# Mutations in a minibinder against a HIRAN domain-containing protein

The target is a HIRAN domain-containing protein from Gammaproteobacteria.

Target sequence: MEYSVIVAGTGFEGRQGRIRLAVKEGMEVKLVPEPNNPHDENAIAVYVTVRRWFTLFLTTDVHIGYIKKERAKFFTKKLREGGKILGAYVKSMYLELDHPRVSLIVETDW

Starting binder: NNPYPVKKDYIKLIVYIIALIIAIKLKKIVKKKFSKKSKKAKKILKILDEMEKDSKDDIFLKTEVIKDKKKKQEYDANQ

Computed backbone of the complex, before any changes:
Amino acid sequence: MEYSVIVAGTGFEGRQGRIRLAVKEGMEVKLVPEPNNPHDENAIAVYVTVRRWFTLFLTTDVHIGYIKKERAKFFTKKLREGGKILGAYVKSMYLELDHPRVSLIVETDW
Amino acid sequence: NNPYPVKKDYIKLIVYIIALIIAIKLKKIVKKKFSKKSKKAKKILKILDEMEKDSKDDIFLKTEVIKDKKKKQEYDANQ
């Protein structure tokens, strides 16, 4: 199944700078559940993987925000039921805003 | 045991700084030794410009990762 997902918290605590530098369309995304997050036990952190040709052995996973709360709750439920996230990547972005907009495609086995 | 290790991040930061220095020095060498009208020199300079920019960006991004890990360490220590 494919889901179109908005990344929340892209303007929080100065993340705009890292997002503007790191995020490109089509980039690989890692989704990391944070069950010990004191604000939301269903939180799923979003990282983009920055890779360069001249550092083939080195990557940097940059935290850019969280899956929106309602979608994160749904995904967390499916993960508890034994579902798997097969992959994620950056679909689109509008980076000129005070809150940069980043949209993902998330692929799942449910 | 440290849940937020930064040693490998500092090593990567050093590698990115070295890449930046190499890009800058190679650009100077190419500009000295080749005609400004050379097609090969223009292509090489474009690649080195990208390497310089990407190295600067990666230094910033790796610094942000280190800052994030240090914040999490401080938060956990104050619980």

All structures here are modeled, and every effect on binding is a prediction drawn from them rather than a measurement.

## Helix 2 and the target's R18, L21 and W53

Trial 1 introduces M51K and D68Q into helix 2 of the starting binder, the first baseline. M51 packs against the target's W53 and F54, and D68 forms a salt bridge with its R18. The pair makes the predicted binding far worse, and no reliable pose emerges. Placing a charge against aromatic rings or removing the salt bridge could each be responsible.

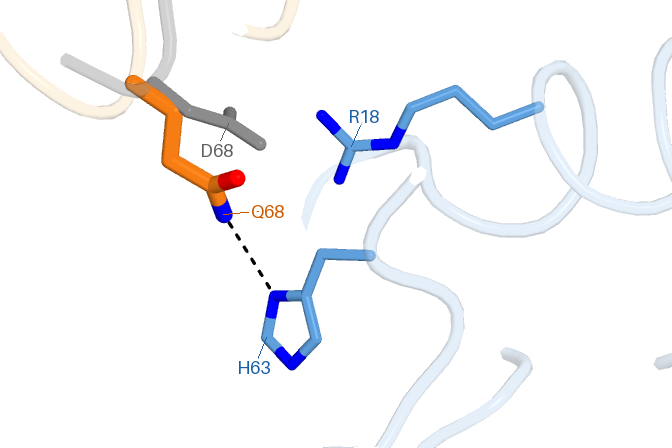
D68Q beside target R18 and H63, with the old side chain in gray, the new one in orange and target residues in blue. In every panel, a dashed line is a polar contact in that particular model; the text follows the consensus of the predictions, so the two can differ.

Trial 2 tests D57F in helix 2, where the aspartate rests on the target's L21. The mutation seems to hurt predicted binding severely. The model cannot place the binder with confidence, perhaps because the rigid phenyl ring is too bulky here.

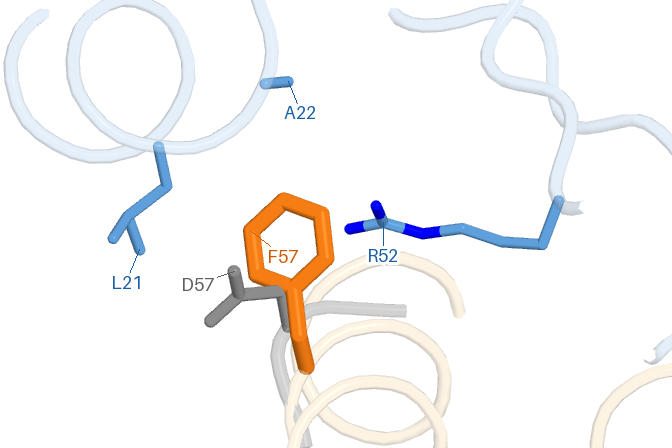
D57F with target L21, A22 and R52.

Trial 3 combines F60L and L61Q in helix 2. F60 touches the target's L21, while L61 sits among its R18, A22, V50 and V62. If both are introduced, binding is predicted to weaken greatly. No dependable pose remains. A polar amide probably suits the largely nonpolar site of L61 poorly, though F60L may contribute.

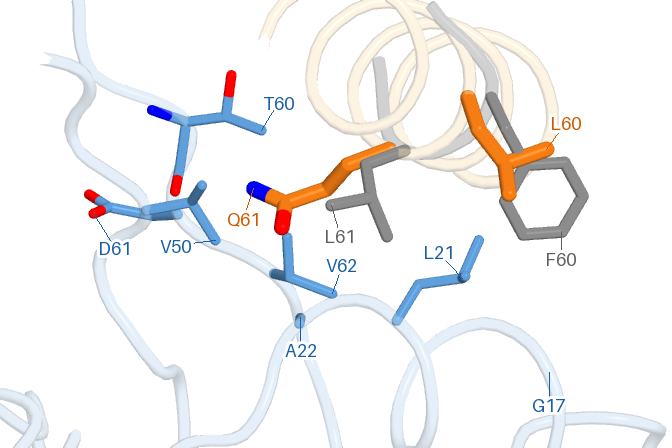
L61Q and F60L, overlaid on the earlier design's pose, with target residues including L21, A22, V50 and V62.

## The target's loop from R52 to T59

Trial 4 makes A19S in helix 1, where the alanine packs against the target's F54. This makes the binder bind better in the prediction, and it becomes the baseline. S19 keeps the F54 contact, binder V15 gains one with target T55, and binder I47 loses target W53. The serine shows no new hydrogen bond to the target, so the contacts leave the gain largely unexplained.

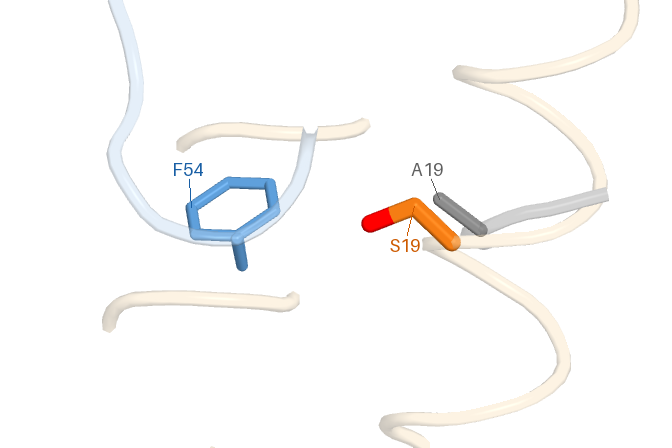
A19S with target F54.

Trial 5 pairs K12F in helix 1 with F60I in helix 2. K12 hydrogen-bonds to the backbone of target T59, and F60 lies on target L21. The pair seems neutral for predicted binding and is not retained. F12 packs against target L58 and T59, and I60 still reaches L21. Added packing may offset the loss of hydrogen bonds from K12 and from binder K62 to target T60.

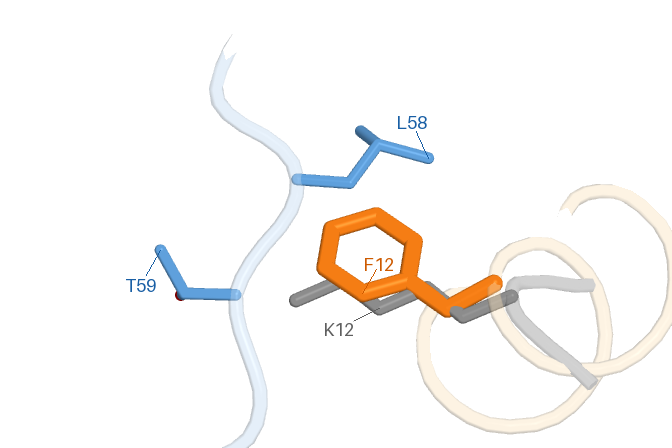
K12F with target L58 and T59.

Trial 6 tests D58T in helix 2, replacing an aspartate that packs and forms a salt bridge with the target's R52. With this mutation, binding is expected to stay about the same, so the baseline stands. T58 packs against target R52 and T55, while several contacts shift elsewhere. The salt bridge appears dispensable when threonine takes its place.

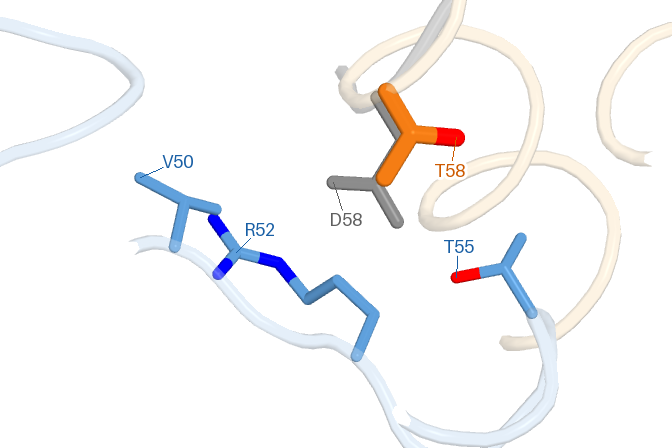
D58T with target V50, R52 and T55.

## The middle of helix 2

Trial 7 introduces K8A in helix 1 and D57I in helix 2. K8 has no stable contact with the target, and D57 touches its L21. Together they improve predicted binding, and both enter the baseline. A8 also lacks a stable contact, while I57 packs on L21. Binder I47 regains target W53, and binder L61 picks up target V50. Isoleucine plausibly complements a leucine better than a carboxylate does, without phenylalanine's bulk, but its effect cannot be separated from that of K8A.

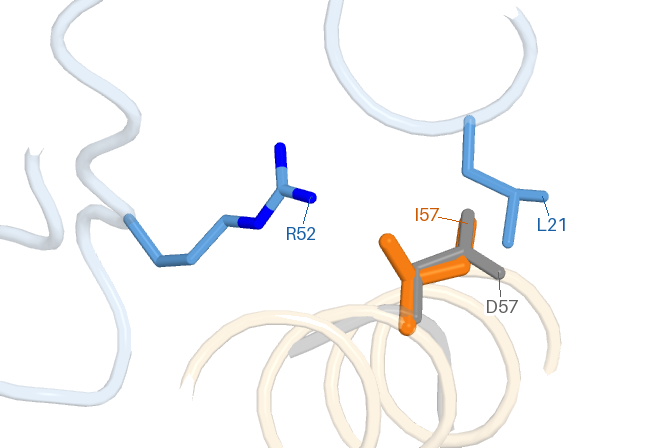
D57I with target L21 and R52.

Trial 8 makes L61K alone, replacing the leucine nestled among target R18, A22, V50 and V62. It seems to do great harm to predicted binding, leaving no trustworthy pose. Lysine would probably bury a positive charge among nonpolar side chains and close to an arginine.

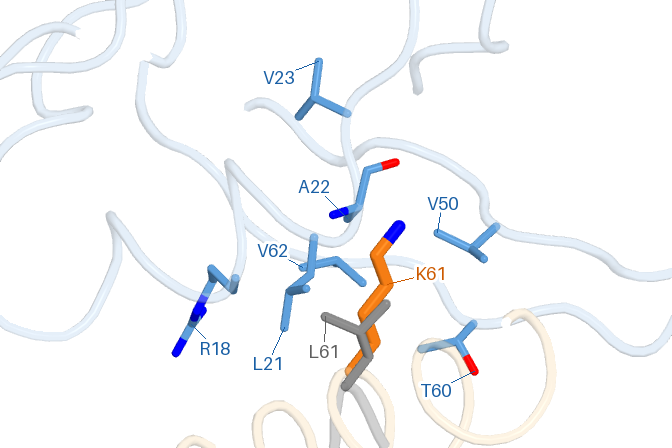
L61K, overlaid on the earlier design's pose, with target residues including R18, A22, V50 and V62.

Trial 9 tests D54L in helix 2. The aspartate packs against target R52 and F54 and forms a salt bridge with R52. If leucine is introduced, predicted binding stays about level, and the mutation is not kept. L54 preserves the packing without the salt bridge, and binder F60 loses a contact with target R18. Nonpolar contact may compensate for the missing charge pair.

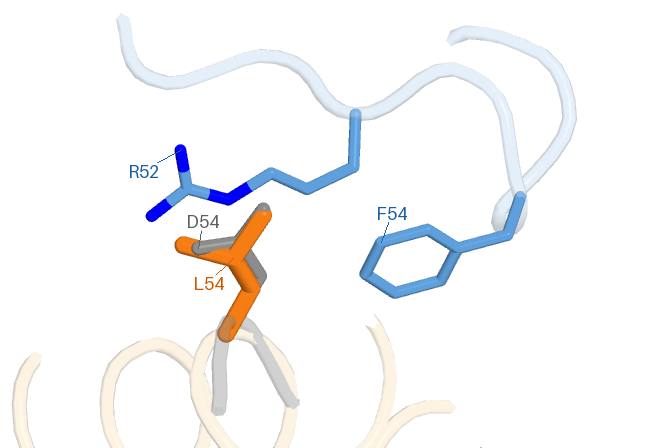
D54L with target R52 and F54.

Trial 10 combines L61V and D68I. L61 occupies the site formed by target R18, A22, V50 and V62, and D68 pairs with R18. The mutations make the modeled binding far worse. V61 retains only V62, I68 merely grazes R18, and binder E64 also loses its salt bridge to R18. Both an underfilled site and the lost charge pairs are plausible causes.

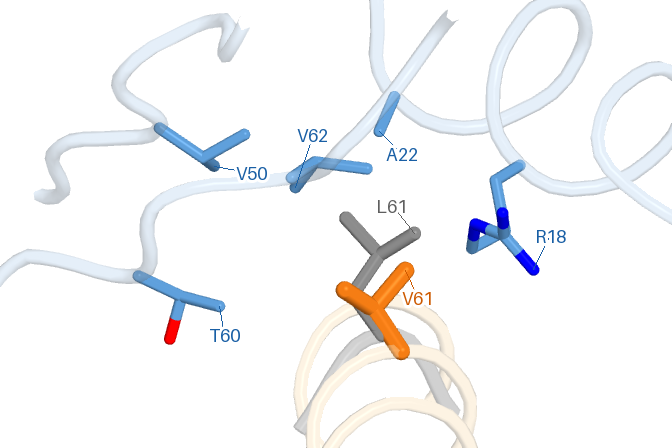
L61V with target R18, A22, V50, T60 and V62.

## Both helices along the target's R52 to D61

Trial 11 makes Y16V in helix 1 and V65L in helix 2. Y16 packs against target T55 and L58 and hydrogen-bonds to target T60, whereas V65 only brushes target T60 and D61. The pair seems very damaging to predicted binding, and the pose becomes uncertain. Valine has neither the reach nor the hydroxyl of tyrosine, a likely cost, although crowding by L65 cannot be excluded.

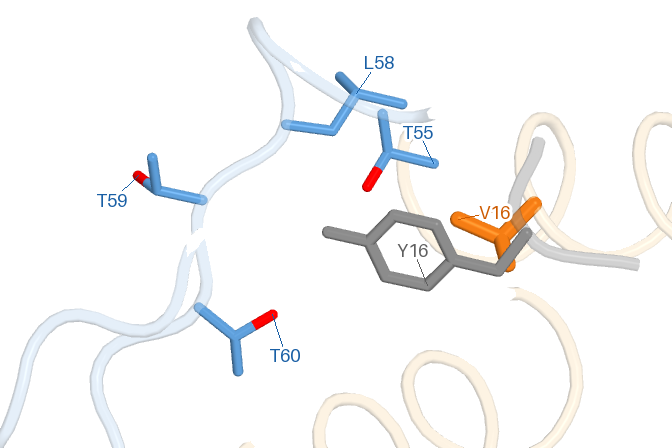
Y16V with target T55, L58, T59 and T60.

Trial 12 pairs K12F with S55T in helix 2. In this baseline, K12 touches target L58 and hydrogen-bonds to the T59 backbone, and S55 makes marginal contact with target F54. With both introduced, binding is predicted to weaken. F12 again packs on L58 and T59, the new threonine stays marginal, and binder S19 loses F54. Because K12F was part of a neutral pair earlier, the decline may reflect S55T or the changed baseline.

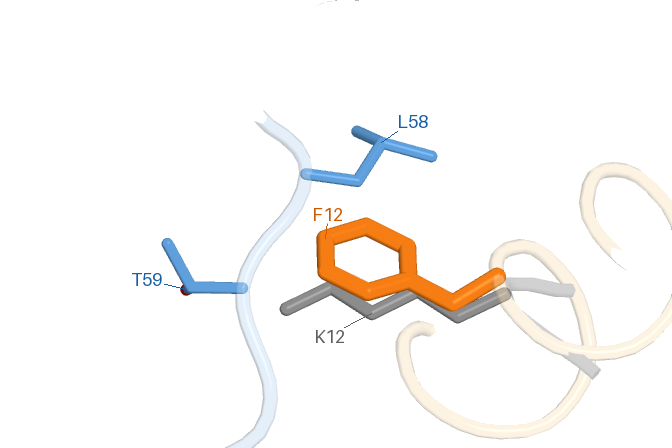
K12F with target L58 and T59.

Trial 13 combines D58T and K62Q in helix 2. D58 packs and forms a salt bridge with target R52, and K62 both packs against and hydrogen-bonds to target T60. The pair makes the binder bind better in the model and joins the baseline. T58 now hydrogen-bonds to R52, Q62 keeps the T60 interactions, and binder M51 gains target W53. Neutral polar groups may supply these bonds at a lower cost of shedding water. D58T alone was neutral on an earlier baseline, so K62Q or the combination may matter, but this is not established.

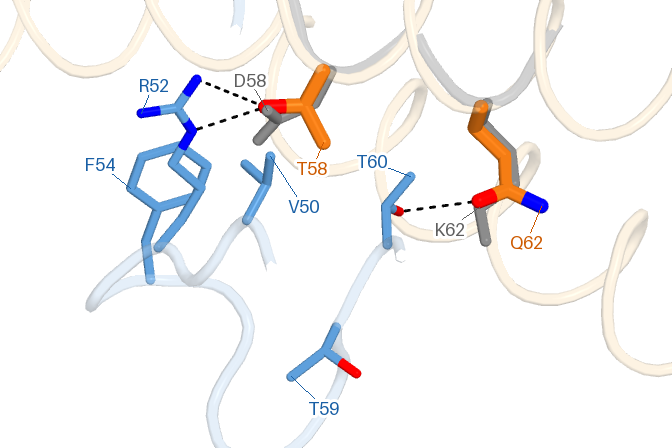
D58T and K62Q with target V50, R52, F54, T59 and T60.

## The target's W53 and the site beside R18

Trial 14 introduces I47W and E64D in helix 2. I47 packs against target W53, and E64 forms a salt bridge with target R18. These changes seem to hurt predicted binding. W47 scarcely reaches W53, while D64 keeps the salt bridge and also packs on R18. The poorer contact at position 47 is the more visible explanation, though neither mutation is tested alone.

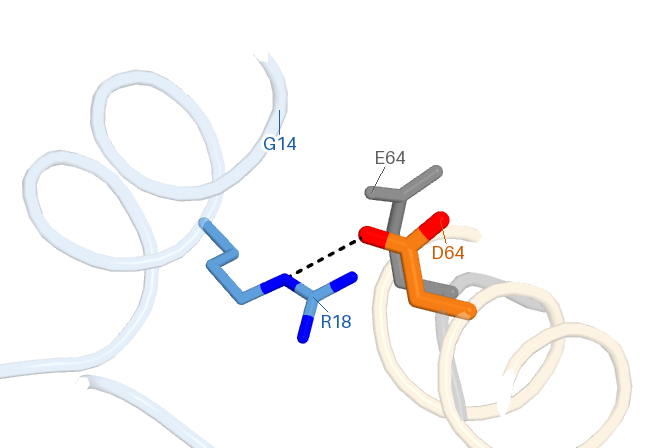
E64D with target G14 and R18.

Trial 15 makes M51I and L61I. M51 lies against target W53 and F54, and L61 against target R18, A22 and V62. If both are introduced, computed binding falls sharply. The isoleucines keep the same partners, and binder Q62 loses its packing on target T60. These contacts do not account for so large a drop, but branching close to the backbone may worsen the fit at either site.

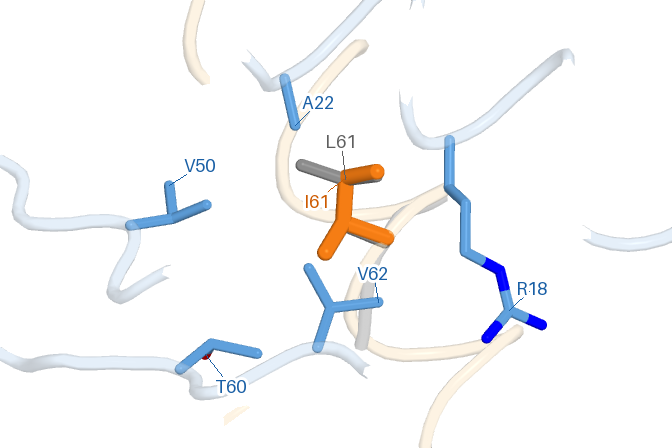
L61I with target R18, A22, V50, T60 and V62.

Trial 16 pairs Y16R with L61F. Y16 packs on target T55 and L58 and hydrogen-bonds to target T60, while L61 touches target R18, A22 and V62. The pair makes predicted binding far worse. R16 hydrogen-bonds to T55, T60 and the L58 backbone, and F61 extends to target L21 and V50. However, binder S19, M51 and I57 lose target F54, W53 and L21, respectively. The new side chains may gain their contacts by displacing the binder from its earlier fit.

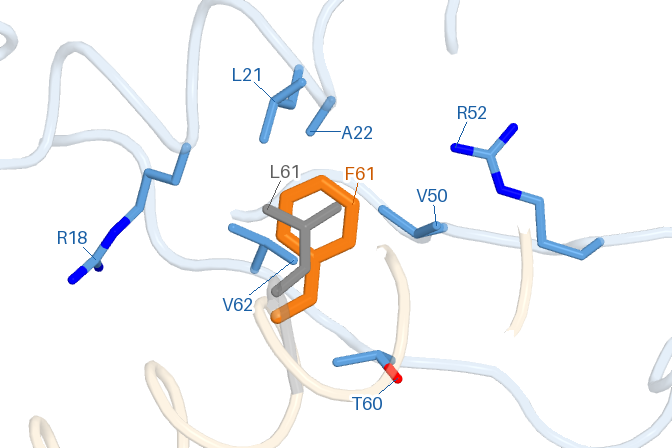
L61F with target residues including R18, L21, A22, V50 and V62.

## What the predictions favor

The best design comes from trial 13 and carries K8A, A19S, D57I, D58T and K62Q. It has a confidently modeled interface and is predicted to bind far better than the starting binder.

Final binder: NNPYPVKADYIKLIVYIISLIIAIKLKKIVKKKFSKKSKKAKKILKILDEMEKDSKITIFLQTEVIKDKKKKQEYDANQ

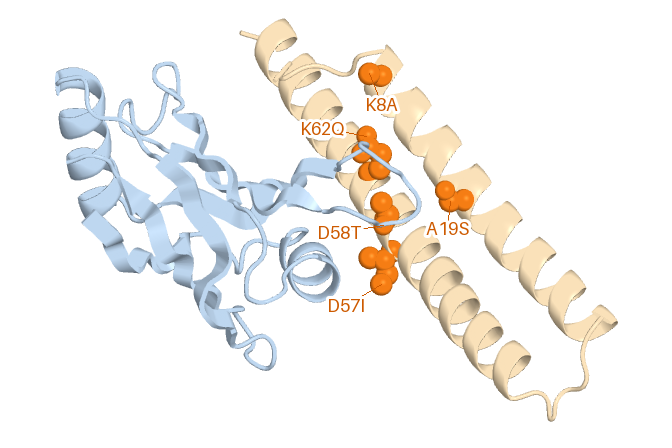
The final complex, with the target in pale blue, the binder in pale orange and side chains that differ from the start as orange spheres.

The predictions favor leucine at binder position 61, against target R18, A22 and V62. Every variant replacing it fares far worse, although only lysine is tested alone. Nearby, target L21 appears to suit isoleucine at binder position 57, but not phenylalanine.

Along the target's loop, the favored binder has I47 and M51 against W53, a small serine at 19 against F54, and Y16 spanning T55, L58 and T60. Binder V15 packs on target L58, and K12 hydrogen-bonds to the T59 backbone. Neutral polar residues at binder positions 58 and 62 suit target R52 and T60.

Acidic residues at binder positions 64 and 68 are worth keeping opposite target R18, though the evidence comes from paired mutations. Either salt bridge to target R52 can be given up individually at little predicted cost. The models argue against charge at position 61, aromatic bulk at 57, and replacing M51 or Y16, again judging those last two from pairs. Extra contacts at one position are no guarantee of better predicted binding.